Engineer: What are we starting from, and how does the binder sit? The target is a DNA repair protein from Lactobacillaceae, possibly a single domain of it: MTMISEEQIPTAQVRELMQAYFGTFLPNDAVTSAMQAFEREYPIEDAIEWLHESSENPRWQGLIVALRCGQLLPRPSRLILGQVYGSEQLGAVLARDFANLEQEQLQLLCLDTKNQVIKRQVVFQGTLNSCPAQPREIIKVALTTPTARVVIAHNHPSGDVTPSKKDVEFTKRLQLACELMGLPLLDSFIIGVNDYFSFAEQGVLNCNTDS

The starting nanobody is: QVQLVESGGALVQPGGSLRLSCAASGFTFSNHYMRWYRQAPGKEREWVAAIGGRGGAATYEDSVKGRFTISRDDARNTVYLQMNSLKPEDTAVYYCAASLLEYNDDGRFVRVKEHWGQGTQVTVSS

Predicted complex (target, then binder):
Amino acid sequence: MTMISEEQIPTAQVRELMQAYFGTFLPNDAVTSAMQAFEREYPIEDAIEWLHESSENPRWQGLIVALRCGQLLPRPSRLILGQVYGSEQLGAVLARDFANLEQEQLQLLCLDTKNQVIKRQVVFQGTLNSCPAQPREIIKVALTTPTARVVIAHNHPSGDVTPSKKDVEFTKRLQLACELMGLPLLDSFIIGVNDYFSFAEQGVLNCNTDS
Amino acid sequence: QVQLVESGGALVQPGGSLRLSCAASGFTFSNHYMRWYRQAPGKEREWVAAIGGRGGAATYEDSVKGRFTISRDDARNTVYLQMNSLKPEDTAVYYCAASLLEYNDDGRFVRVKEHWGQGTQVTVSS
């Protein structure tokens, strides 16, 4: 299960479902043209806007009403689906989530006592000459929710997940600051192209071993 | 029963190549991160390379970057270490390790479960 920002529309999944809808009453060779005709007037990327406006085109009015019905149906909480229980599990999710990012970002995951993600936020978006992120900025965000422990993740757009000396120094400094604040740093990830590096797997962070 | 069995160690000349294999059984291989270590006579065991589970990256100790490649075949439960441009200082017993890191709230947040192989000897000598 992938964590998704509320501002981001999963356009590929929406198109797949709409193509299935058209396929219930159109021949397979007409589905693509129907989808294209719809998207010319109702681009999926703008769905937040056009779902709340009156439809001006009777051709699509029935489909728009059906999509509005879908908005009224109850949805499960995404926070329940964000439970973290392993470095491989979390690393795989982060590798998919950071795919295709062109800029370096540092994200903070705030976890409750059951390791459910209760907040996920970009806390820094780097440039070539950016100053390193400061632990106080991370802790400030973590204290806005009932956070029990934290995870950080950042990508290397080059694809090389080898931590730099600055990455190691920052991670260790953050670990100390978080420990003093009662917000233990559970793990730190570096994300490349479809792969990850976990500081916890490499023994850089304090761990209890269970053999 | 958990087992890791290394193979492929041999005597080679400087500049030569070897491929080590580590066959795993008795656990879920695909979610474990795999590592190669080596221990030269009279020295402490040192990390050489690692590869994560699903989506985990390969990483290398500085002295082997560009010469060694770690890879895994989850269908065959096997991790490999391709060693090229071998040098006399690469002479060591090479060990395979499999580790699983779990986040839990028993005992301070993380638990590492780890298994080791018996090792395979690599000797680089003219």

Analyst: It has no reliable predicted placement on the target. All structures here are computed, and every effect on binding is judged from those modelled interfaces rather than measured. Residues are numbered sequentially along each chain, not by an antibody scheme.

Engineer: What does G55->E, in the binder's CDR2, do?

Analyst: The predicted effect is negative. A flexible glycine gives way to a charged side chain, but neither version settles into a clear pose, so contacts cannot explain the result. The starting design remains the current lead.

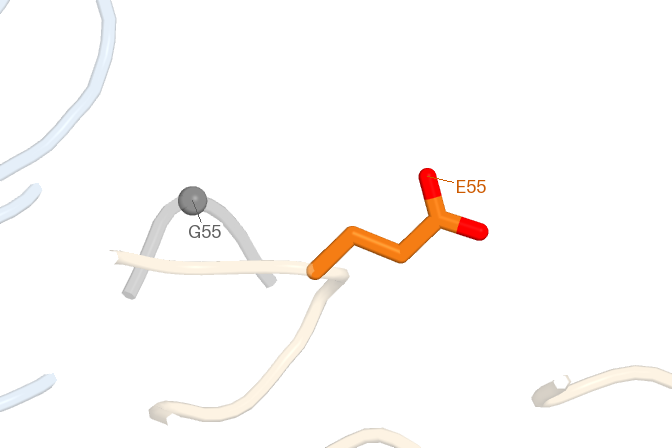
G55->E, with the old residue gray and the new one orange; target residues, blue in close-ups, are too distant to appear here. These views use one predicted model apiece and draw its polar contacts as dashes; the text follows the consensus of the predictions, so the two can differ.

Engineer: And F109->L, in CDR3?

Analyst: The modelled interface improves greatly, and this becomes the current lead. Where the phenylalanine design had no dependable placement, L109 rests against the target's S87, A200 and E201, all in helices. Leucine is still hydrophobic but smaller than the aromatic ring, which probably suits the space between them.

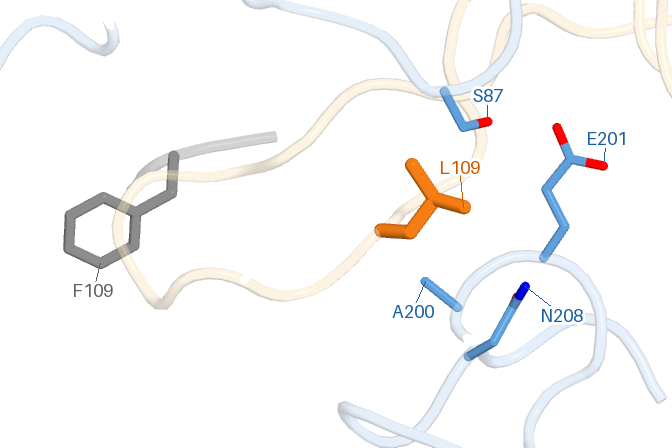
F109->L near target S87, A200 and E201, with the old binder laid onto the new pose.

Engineer: How about reversing a CDR3 charge with R111->D?

Analyst: Predicted binding is improved, so D111 joins L109 in the current lead. R111 lay against target D210 and formed a salt bridge with it, whereas aspartate has no lasting partner. The pose shifts, however. Binder Y33 now meets target E201 and hydrogen-bonds to Q202, and the backbone of binder D105 bonds to target R149. The old salt bridge may have held the nanobody in a less favorable position.

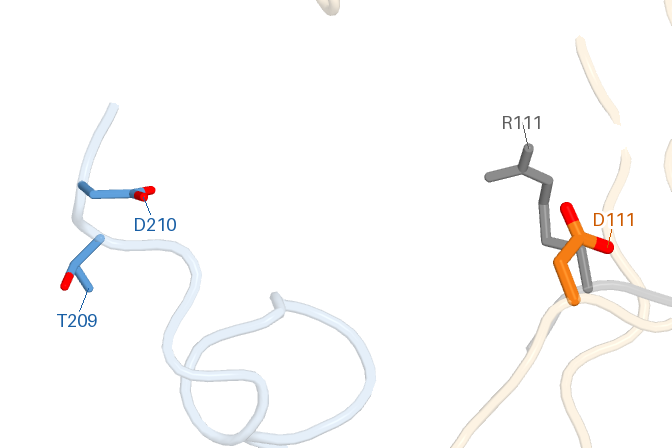
R111->D with target T209 and D210.

Engineer: What happens with Y33->H, in CDR1?

Analyst: Predicted binding is essentially unchanged. Histidine keeps a ring against target E201 but loses tyrosine's hydrogen bond to Q202, which suggests that bond contributes little. The current lead keeps Y33.

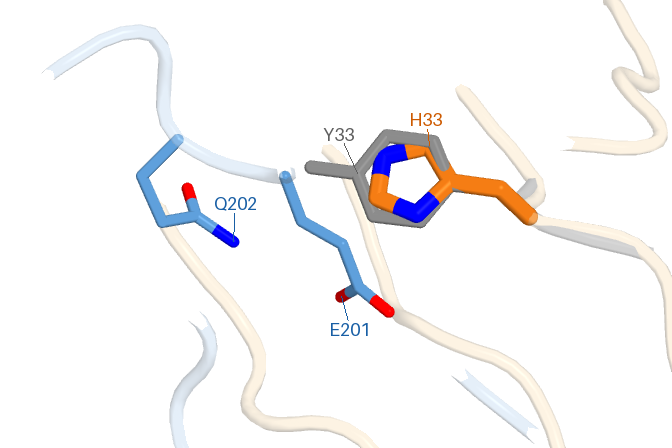
Y33->H with target E201 and Q202.

Engineer: What about G56->A, in CDR2?

Analyst: The modelled interface deteriorates sharply. Glycine only grazes Y196, on a target strand. Alanine presses against it, but the backbone hydrogen bond from binder G53 to Y196 disappears. Even a methyl group may disturb the loop shape needed for that bond, and G56 stays.

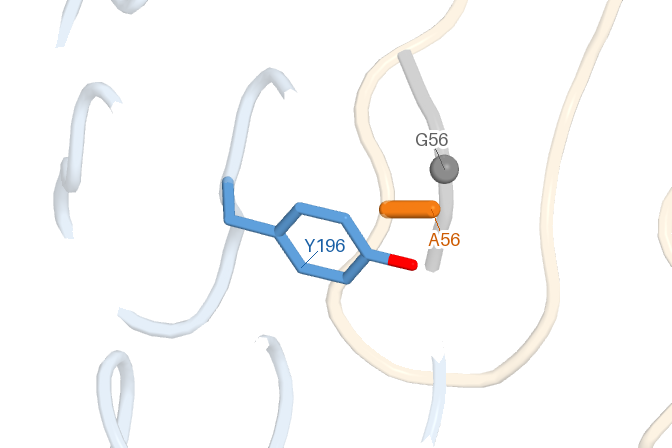
G56->A beside target Y196.

Engineer: And its neighbor, A57->L?

Analyst: The predicted effect is strongly negative. Alanine touches target F197 and makes a backbone-to-backbone hydrogen bond with Y196. Leucine retains the F197 contact but loses the bond. A larger hydrophobic group might seem a good partner for phenylalanine, yet here its bulk probably holds the backbones apart. A57 is retained.

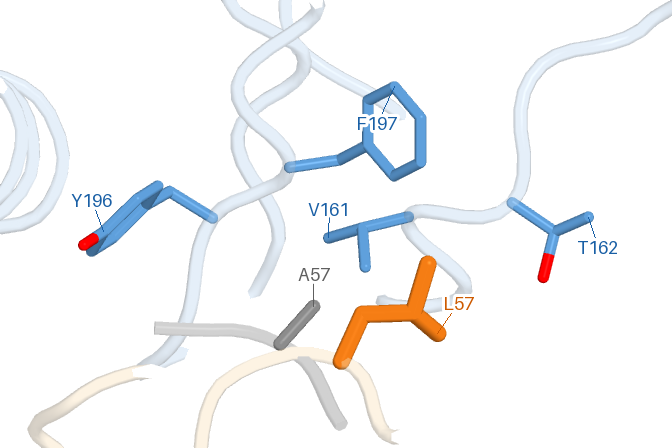
A57->L with target V161, T162, Y196 and F197.

Engineer: What does L109->F do now that the binder carries D111?

Analyst: Predicted binding is greatly reduced. Phenylalanine still touches target A200, but trades S87 and E201 for L205 and C207. Binder L101 gains a backbone bond with target S87 and contact with A200, and binder Y103 reaches target L90, while binder G53 loses its bond to target Y196. The ring seems to force a rearrangement that the new contacts cannot pay for, so leucine stays.

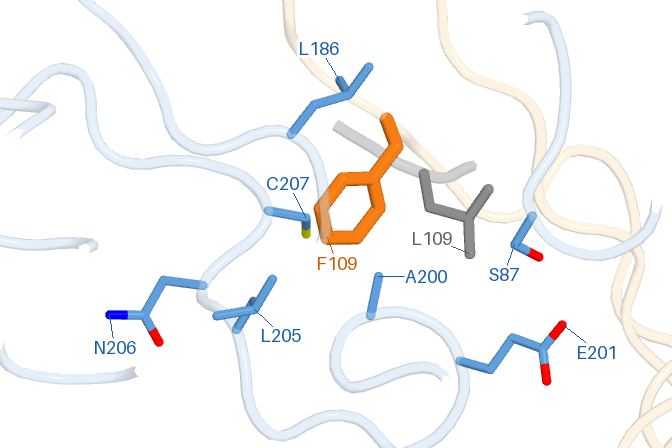
L109->F among target residues including S87, A200, E201, L205 and C207.

Engineer: How does G53->W, in CDR2, fare?

Analyst: The modelled interface deteriorates badly. Glycine bonds through its backbone to target Y196. Tryptophan also hydrogen-bonds to Y196 and lies against it, E88 and E201. But binder R54 loses its packing and salt bridge with target E88, and binder G55 loses its backbone pairing with Y196. The indole apparently makes its contacts at its neighbors' expense and is not kept.

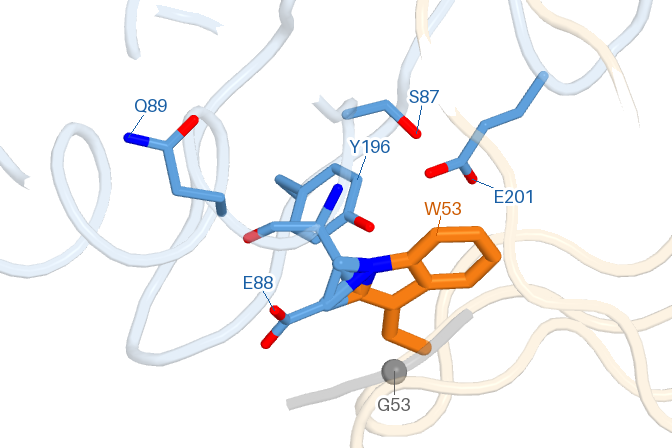
G53->W with target S87, E88, Q89, Y196 and E201.

Engineer: And G53->H at the same position?

Analyst: This has a large negative predicted effect too. In place of glycine's bond to target Y196, histidine touches target E88 and bonds to its backbone. Binder R54 again stops packing against E88, and binder G55 again loses its Y196 bond. Two different rings cause similar losses, suggesting that the loop has little room here. G53 stays.

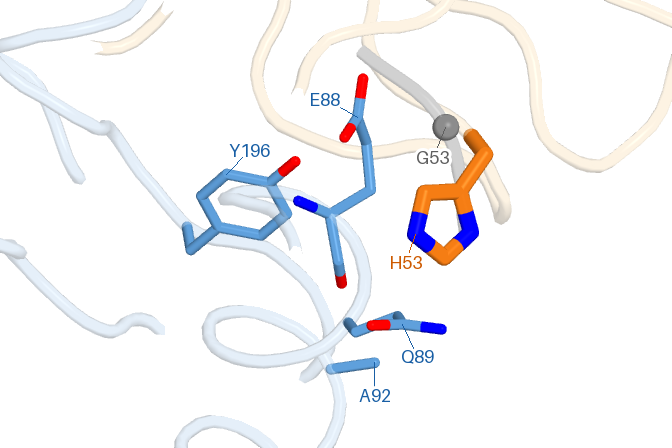
G53->H with target E88, Q89, A92 and Y196.

Engineer: What about E102->R, in CDR3?

Analyst: The predicted effect is positive, making this variant the current lead. Glutamate touched Y85 in a target loop. Arginine keeps that contact, extends to G86 and forms a salt bridge with target E88. Binder R54 gives up its own bridge to E88 and gains contact with target A92. Replacing a negative charge with a positive one near E88 plausibly explains the gain.

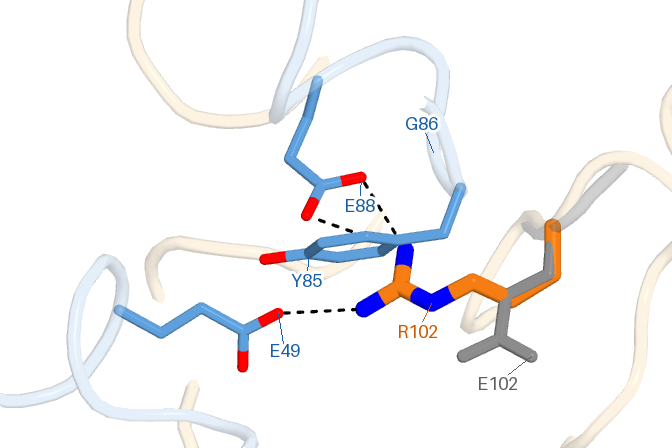
E102->R with target E49, Y85, G86 and E88, the old binder laid onto the new pose.

Engineer: What does R54->G do in CDR2?

Analyst: The modelled interface is about as good as before. Arginine lies against target E88 and A92, while glycine only brushes those two and Y196. That packing seems dispensable, perhaps because binder R102 now supplies the salt bridge. The current lead keeps R54.

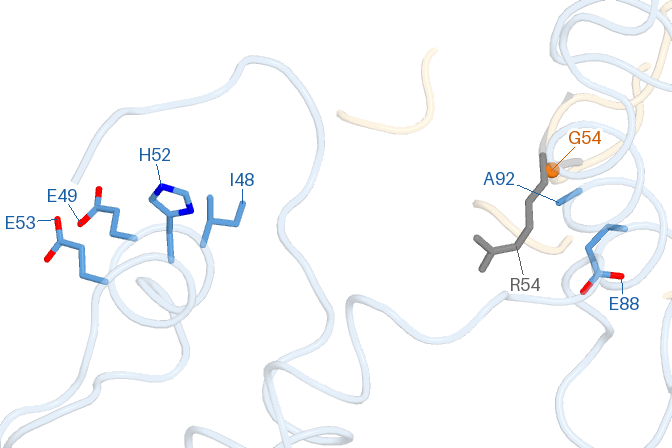
R54->G among target residues including E49, E88 and A92.

Engineer: And next door, G55->W?

Analyst: Predicted binding falls steeply. Tryptophan spreads over target A92, A95, N194 and Y196, but glycine's backbone pairing with Y196 is gone and the pose moves. Binder R35 gains a salt bridge to target D210, while the binder's G53, R54 and R102 lose their respective contacts with target Y196, E88 and G86. The added surface probably cannot replace the close backbone fit, so G55 stays.

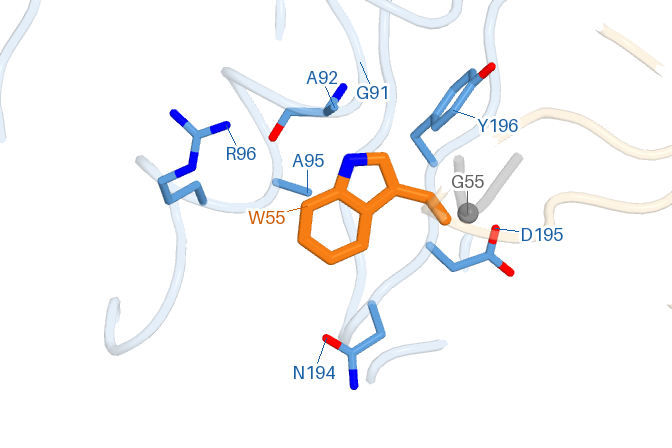
G55->W among target residues including A92, A95, N194 and Y196.

Engineer: How about N31->H, in CDR1?

Analyst: The predicted effect is neutral. Both polar side chains rest against target E88, so histidine offers nothing evidently new, and N31 is retained.

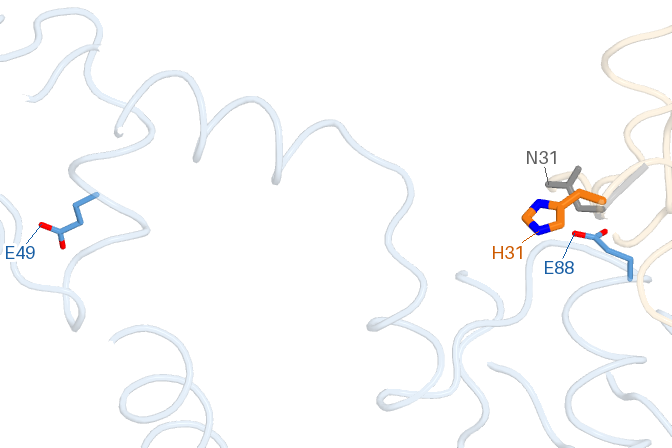
N31->H with target E49 and E88.

Engineer: What happens with L109->K, in CDR3?

Analyst: The modelled interface deteriorates severely. Leucine sits against target S87, A200 and E201, but with lysine the nanobody no longer has a reliable placement. Although lysine could in principle pair with E201, the site seems to favor compact nonpolar packing, and partly burying a charge may be costly. L109 stays.

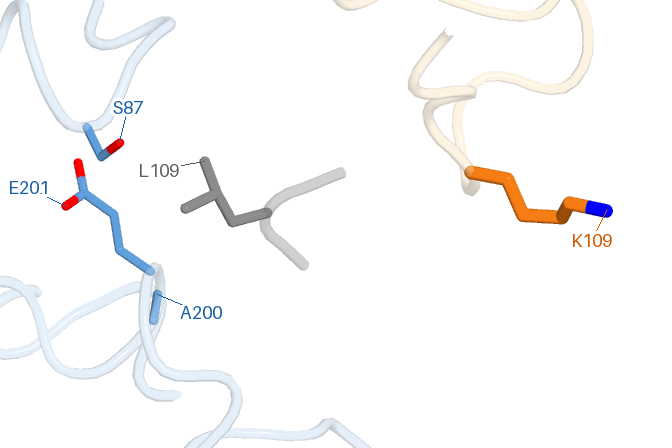
L109->K with target S87, A200 and E201, the variant laid onto the earlier design's pose.

Engineer: How does G53->W fare with R102 in the binder?

Analyst: Predicted binding is again much reduced. Tryptophan contacts target E88, A92 and Y196 without preserving glycine's hydrogen bond. Binder R54 comes away from E88 and A92, and binder G55 loses its backbone bond with Y196. That bond is lost in each of these position 53 variants, pointing to a problem of loop fit. The current lead is unchanged.

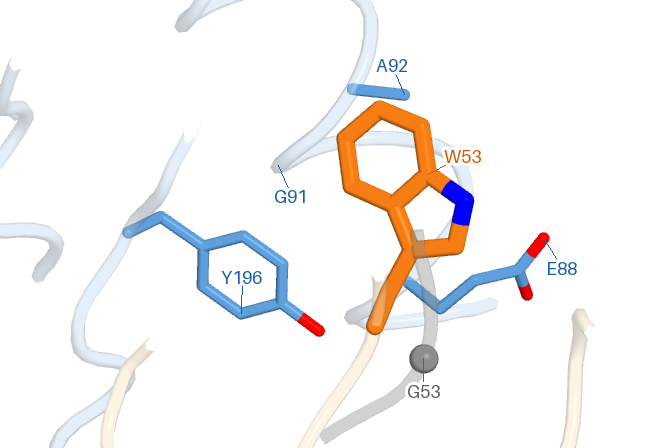
G53->W with target E88, G91, A92 and Y196.

Engineer: And D106->N, in CDR3?

Analyst: Predicted binding holds about level. Neither residue makes a persistent contact with the target, which may be why removing the charge matters so little. D106 stays.

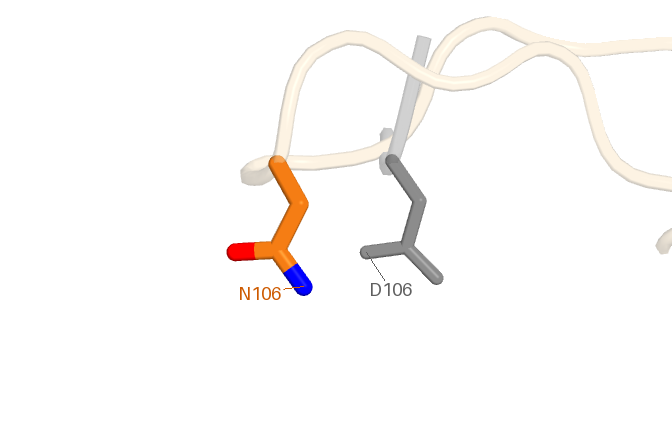
D106->N, with no target residue near enough to be drawn.

Engineer: What about T59->Y, in CDR2?

Analyst: There is little change in predicted binding. Threonine touches target F197 and Q202 and hydrogen-bonds to Q202. Tyrosine also reaches E201 and L205, and bonds instead to E201 and the S198 backbone. Binder Y33 gains a bond to the target's E201 backbone, binder Y33 and W47 both meet L205, and binder R102 loses contact with target G86. The contacts do not explain why this broader footprint brings no benefit. T59 is kept.

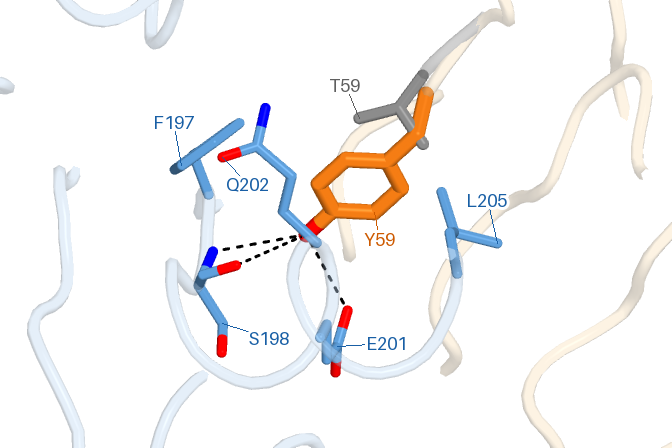
T59->Y with target F197, S198, E201, Q202 and L205, the old binder laid onto the new pose.

Engineer: Which design ranks highest overall?

Analyst: The one carrying E102->R/F109->L/R111->D. Its predicted binding is far better than the starting design's, and its interface is modelled with confidence. Its sequence is: QVQLVESGGALVQPGGSLRLSCAASGFTFSNHYMRWYRQAPGKEREWVAAIGGRGGAATYEDSVKGRFTISRDDARNTVYLQMNSLKPEDTAVYYCAASLLRYNDDGRLVDVKEHWGQGTQVTVSS

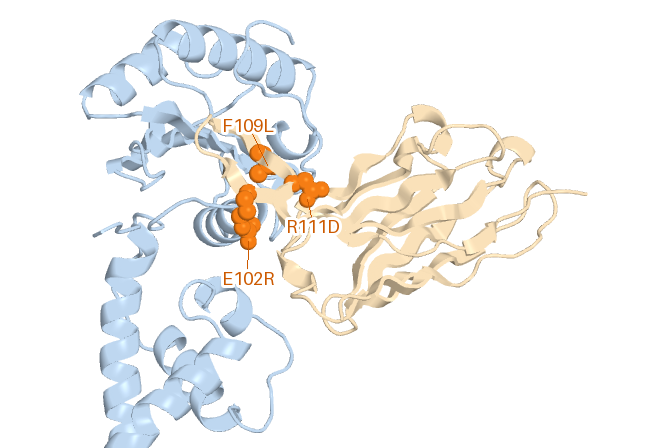
The whole final complex, with the target pale blue, the binder pale orange and the side chains that differ from the start as orange spheres.

Engineer: So what does this target want from a binder?

Analyst: The predictions favor a CDR2 that lies close along the target strand at Y196 and F197. Binder G53, G55 and A57 hydrogen-bond to Y196 through their backbones, and small residues are preferred there and at G56. Every enlargement tried at those positions reduces predicted binding, even when it adds contacts.

In CDR3, they favor a compact hydrophobic leucine at 109 against target S87, A200 and E201, over either phenylalanine or lysine. They prefer arginine at 102, paired with target E88, and aspartate over arginine at 111, apparently for its effect on the pose. Binder Y103 lies along target V84 to S87 and L186 and hydrogen-bonds to Y85 and D187, so it looks important, though no variant tests it.

Binder positions 31, 33, 54, 59 and 106 tolerate the substitutions tried, without a predicted gain. What the predictions most consistently disfavor is added bulk that costs the backbone hydrogen bonds to target Y196.